# Side chain replacements in a minibinder for a PAAR motif protein

The starting design was a 63-residue minibinder modelled with its second strand running alongside a strand of its target, a PAAR motif-containing protein from Burkholderiaceae. All structures and outcomes here were computed rather than measured, and real binding may differ.

Target sequence: MAKLMALKGNATTTGGRVQDGEELDLDHGQPYTYHLARASYGRCGQSGPILGTAFTWSVGKTHGVLDGDIVQCACPHGENRVIAQSTFYYNTP

Starting binder: SKKVRVRKYSPNGNLIVSLEGDASRVEQLFELARADDHIKREGYRAEIVLIDGDDERVIAIIQ

Predicted complex (target, then binder):
Amino acid sequence: MAKLMALKGNATTTGGRVQDGEELDLDHGQPYTYHLARASYGRCGQSGPILGTAFTWSVGKTHGVLDGDIVQCACPHGENRVIAQSTFYYNTP
Amino acid sequence: SKKVRVRKYSPNGNLIVSLEGDASRVEQLFELARADDHIKREGYRAEIVLIDGDDERVIAIIQ
């Protein structure tokens, strides 16, 4: 199933935000985000790394992040996932 | 409406990923392909394809 690539500033499922992006890779002026970029947890204010799964498309020095990718966080509550809102779908064979 | 797609191939010729979006975004797709480290440094190749319904046309190759 094809998934949107994610950008800095995209929301997360807990009301957090993606906080980092590659400033050279833009979608309408918004940077694409990358594996191990930080996103916040909307329920506890902590931030943690995104575990990006767009393994085959480079963003900065790592790879891209897709819709639904997990944000790791030290907060003691449920899942936090990226809600991707770029203009490009990532698809593998 | 029309779509644009990049196909990324390994040095061995295997298709490994595509990105697809609206054709108005073609310049953005070129910039993403030009920035990709695999294409720039590792011998991967990209084809930019314009899609109009059932018609597909390769409009650029980046390597």

The binder's Ser18 and Glu20 made backbone hydrogen bonds with target Asn91 and Tyr89. Binder Val6, Lys8, Val17, Leu19 and Leu32 gathered around target Trp57, while binder Arg25, Gln28, Leu29 and Leu32 met target Phe88. Binder Asp36 hydrogen-bonded to target Ser58. Each variant was made from, and compared with, the best binder so far, called the reference.

1. L19F was strongly disfavored by the calculation. Binder Leu19 had nestled among target Met5, Trp57 and Tyr90, and with phenylalanine the binder could not be placed reliably. The rigid ring was probably too bulky for this hydrophobic site.

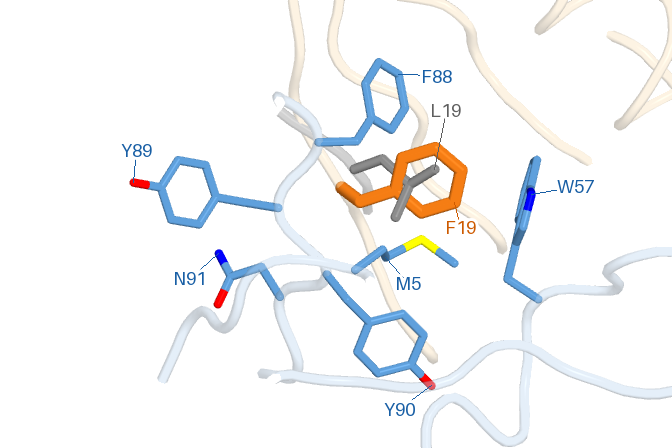
L19F near target Met5, Trp57 and Tyr90, with the old side chain gray, the new one orange and target residues blue. Throughout, dashed lines are the polar contacts of just the one model drawn; the description keeps to bonds found in a majority of the models.

2. E20S left predicted binding about the same, and the reference stayed. Serine kept the backbone hydrogen bond to target Tyr89, which does not involve the side chain. Elsewhere, binder Arg25 lost its salt bridge to target Asp27 at no evident cost.

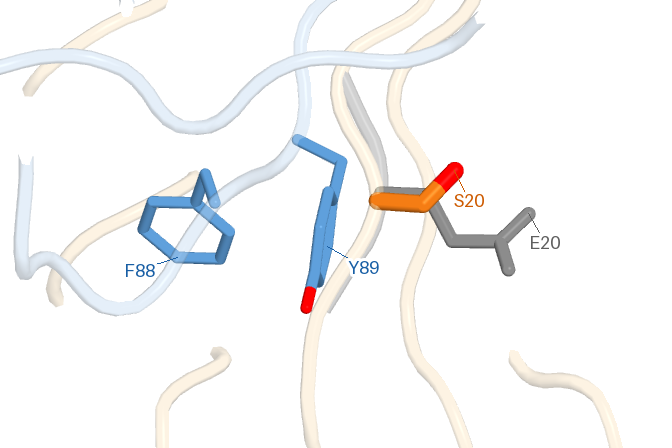
E20S beside target Phe88 and Tyr89.

3. I16M and R25V together were predicted to impair binding. Binder Ile16 had touched target Thr56, while binder Arg25 had paired with target Asp27 and hydrogen-bonded to target His28 and Thr87. No dependable arrangement emerged. Valine's side chain cannot make those polar contacts, but the effects of the two replacements could not be separated.

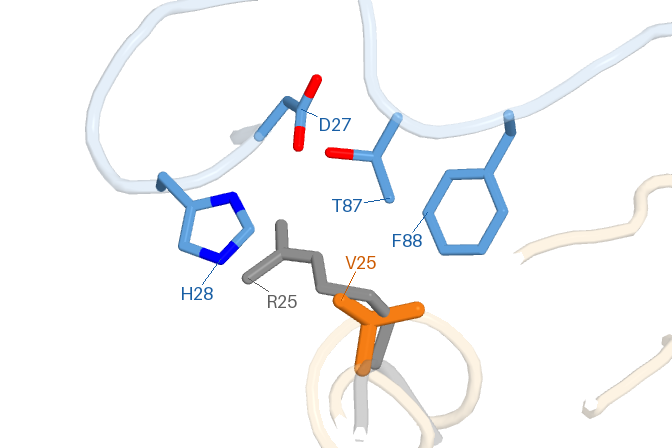
R25V with target Asp27, His28, Thr87 and Phe88.

4. R25D was predicted to boost binding greatly and became the reference. Aspartate gave up the salt bridge to target Asp27 and the hydrogen bond to target Thr87, yet still bonded to the target's His28 and lay against its Thr87 and Phe88. Binder Gln28 gained contact with target His28, including a hydrogen bond to its backbone. The shorter side chain may have let the first helix settle more comfortably.

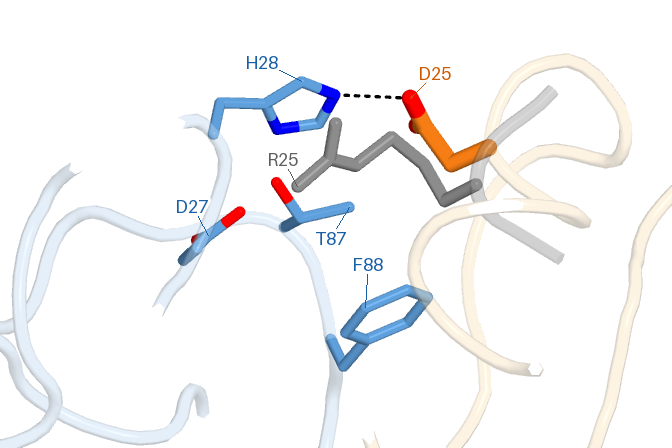
R25D among target Asp27, His28, Thr87 and Phe88.

5. E20Q was predicted to diminish binding. The backbone bond to target Tyr89 persisted, and binder His38 even gained a hydrogen bond to target Ser58, so the contacts do not explain the decline.

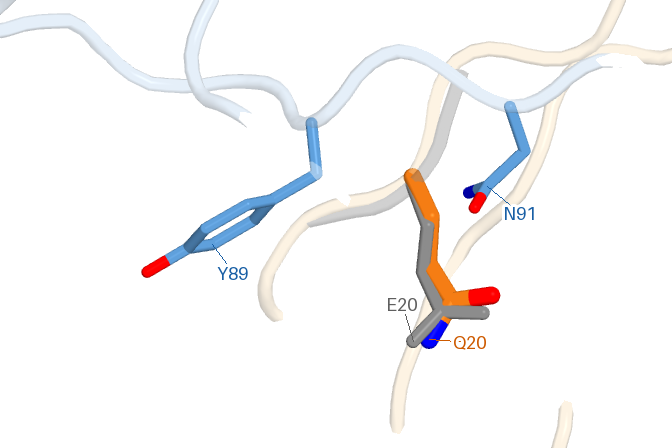
E20Q alongside target Tyr89 and Asn91.

6. V17L was predicted to impair binding severely. Binder Val17 had fitted against target Thr56, Trp57 and Tyr90, whereas the variant's placement was uncertain. Valine is compact and well suited to strands, and the longer leucine may have crowded this spot.

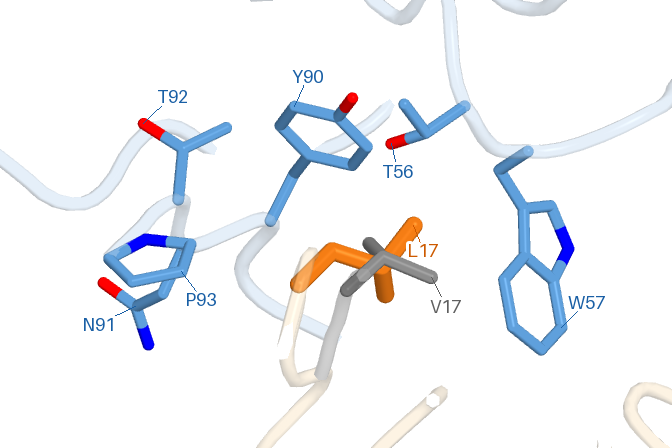
V17L near target Thr56, Trp57 and Tyr90.

7. The calculation strongly disfavored V6W. Like valine, the new tryptophan touched target Trp57, but binder Lys8 lost both its contact with that ring and its hydrogen bond to the backbone of target Thr56. The large indole may have displaced the lysine, and a new backbone bond from binder Ile16 to target Thr56 apparently did not compensate.

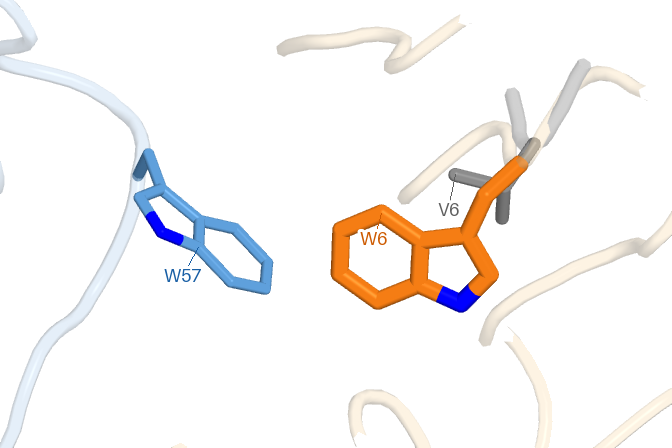
V6W next to target Trp57.

8. I16V with D25E was predicted to improve binding, and both were carried forward. Binder Ile16 had only grazed target Thr56, Thr92 and Pro93 in the reference, whereas valine rested against that threonine. Glutamate kept aspartate's contacts with target His28, Thr87 and Phe88. Closer packing by valine is a plausible reason, though neither replacement was tested alone.

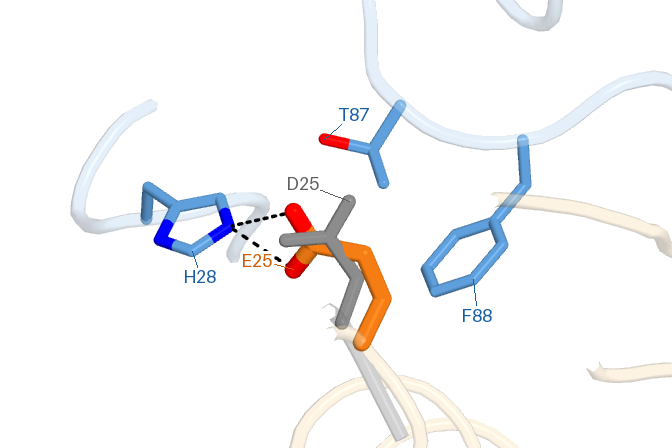
D25E with target His28, Thr87 and Phe88.

9. D36L was predicted to diminish binding sharply. Binder Asp36 had hydrogen-bonded to the backbone of target Ser58, and the variant gave no trustworthy complex. Leucine's side chain cannot accept that bond, so the loop probably lost a polar anchor.

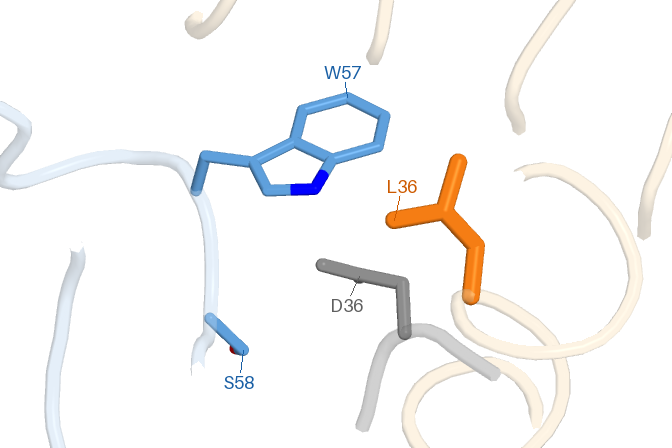
D36L near target Trp57 and Ser58, with the variant superimposed on the earlier design's pose.

10. The combination of L19A and D37N was heavily disfavored by the calculation. Binder Leu19 had sat against target Met5, Trp57 and Tyr90, while binder Asp37 merely brushed target Ser58 and Gly60. The variant's position was unresolved. Losing leucine's bulk seems the likelier cause, but the pairing leaves that open.

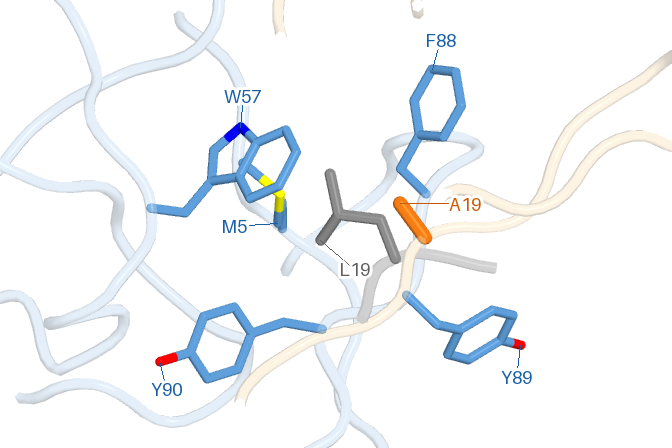
L19A among target Met5, Trp57 and Tyr90.

11. For E25L, the prediction was greatly impaired binding. Binder Glu25 had hydrogen-bonded to target His28, and with leucine no reliable docking was found. Along with the earlier valine variant, this suggests that the position needs a polar partner for the histidine.

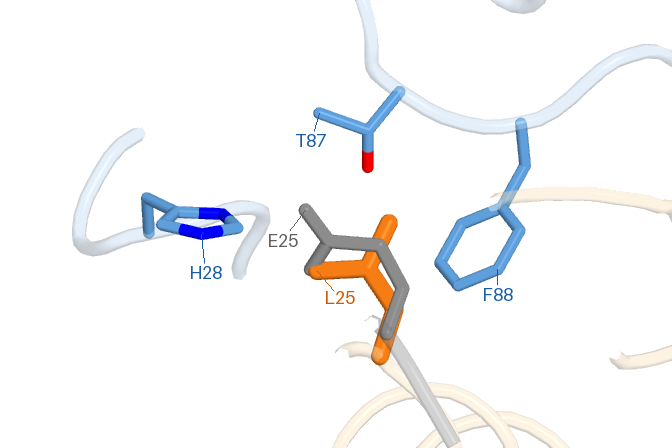
E25L beside target His28, Thr87 and Phe88.

12. L19V was strongly disfavored by the calculation. Leucine's contacts with target Met5, Trp57 and Tyr90 gave way to an uncertain complex. With larger and smaller side chains both faring badly, the site appears to need leucine's reach and shape as well as its hydrophobicity.

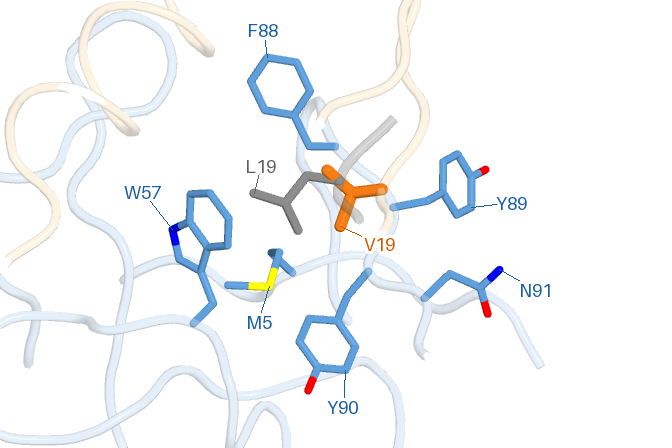
L19V near target Met5, Trp57 and Tyr90, with the variant overlaid on the earlier design's pose.

13. E20I was predicted to diminish binding greatly. The backbone bond to target Tyr89 disappeared, and isoleucine found no lasting contact with the target. Serine and glutamine had both preserved that bond, so a branched, nonpolar side chain may have disturbed the strand pairing indirectly.

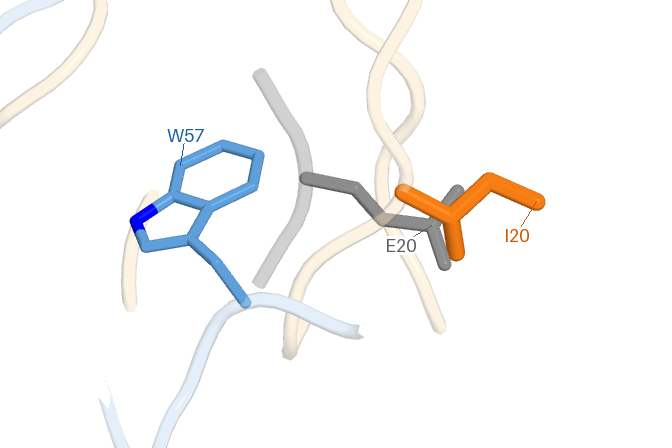
E20I and target Trp57, with the old binder superimposed on the new pose.

14. L29A was strongly favored by the calculation and became the reference. Alanine still touched target Phe88, and binder Val4 now reached that ring too. Hydrogen bonds also formed from the backbone of binder Val16 to target Thr56, and from binder Gln28 to the backbone of target Leu26. Trimming the leucine probably made room for a closer overall fit.

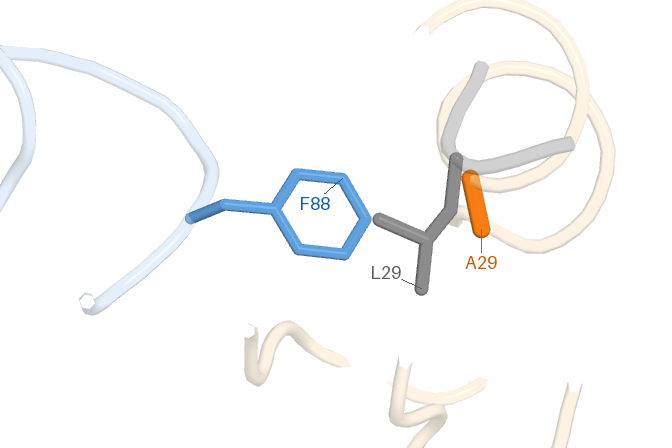
L29A next to target Phe88.

15. L32F plus R41P was predicted to impair binding severely. Binder Leu32 had spanned target Met5, Tyr32 and Phe88, but phenylalanine kept only the last of these, and the binder sat differently. Binder position 41 had no persistent target contact before or after. Either a crowding ring or a proline disrupting the second helix could be responsible.

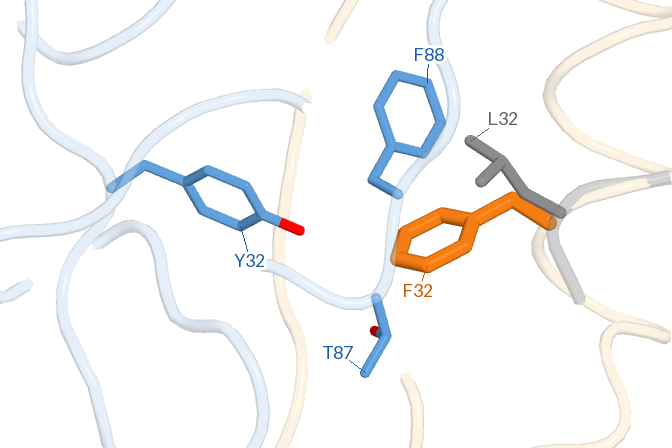
L32F near target Tyr32, Thr87 and Phe88, with the old binder overlaid on the new pose.

16. The calculation heavily disfavored D36A. Binder Asp36 had touched target Trp57 and hydrogen-bonded to the backbone and side chain of target Ser58, whereas alanine only skimmed target Asp25. Binder Lys8 also lost its bond to target Thr56, and binder Ala35 its contact with target Asp25. As with leucine here, the missing carboxylate is the likely cause.

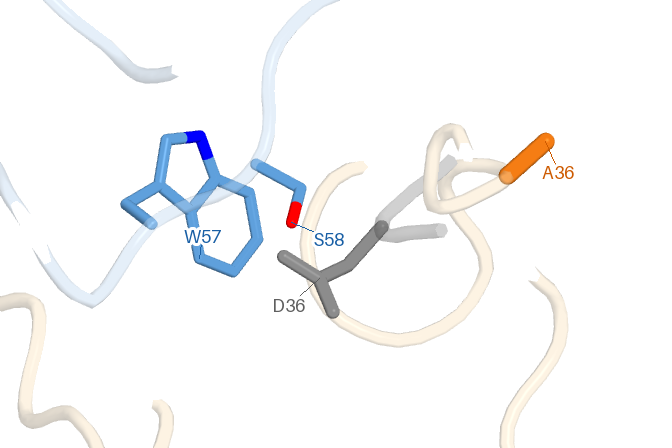
D36A with target Trp57 and Ser58.

17. G21A made little difference to predicted binding and was not kept. Alanine leaned on target Thr87 and Phe88, which glycine had scarcely reached. However, binder Val4 and Glu25 lost contact with target Phe88, and binder Leu32 with target Met5, perhaps cancelling the gain.

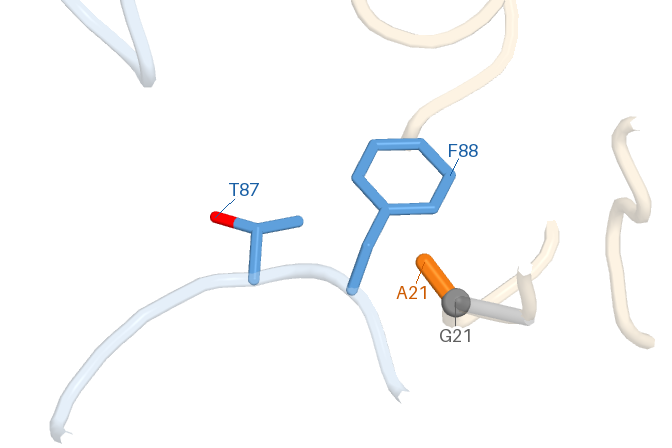
G21A beside target Thr87 and Phe88.

The best design was variant 14, which differed from the start by I16V, R25E and L29A. It was strongly favored over the start by the calculation, and its interface was predicted with confidence.

Final binder: SKKVRVRKYSPNGNLVVSLEGDASEVEQAFELARADDHIKREGYRAEIVLIDGDDERVIAIIQ

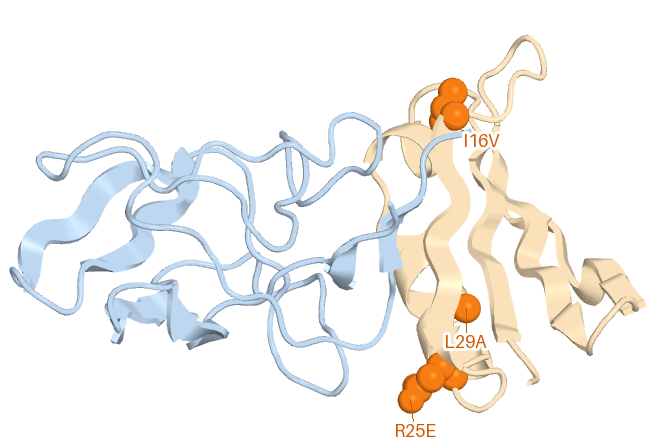
The final complex, with the target pale blue, the binder pale orange and side chains that differ from the start as orange spheres.

Against this target, the predictions favor a binder strand that pairs through positions 18 and 20 with target Asn91 and Tyr89, supported by closely sized hydrophobic side chains. Binder Val17 and Leu19 cover target Trp57 and Tyr90, while a compact Val6 appears to leave room for binder Lys8 to reach target Thr56. Around target Phe88, they favor a small alanine at binder position 29, with Leu32 retained nearby.

They also favor two acidic anchors on the binder: glutamate or aspartate at 25 for target His28, and aspartate at 36 for target Ser58. The choices to avoid are extra bulk at binder positions 6, 17 and 19, a shorter side chain at 19, isoleucine or glutamine at 20, and nonpolar residues at either anchor.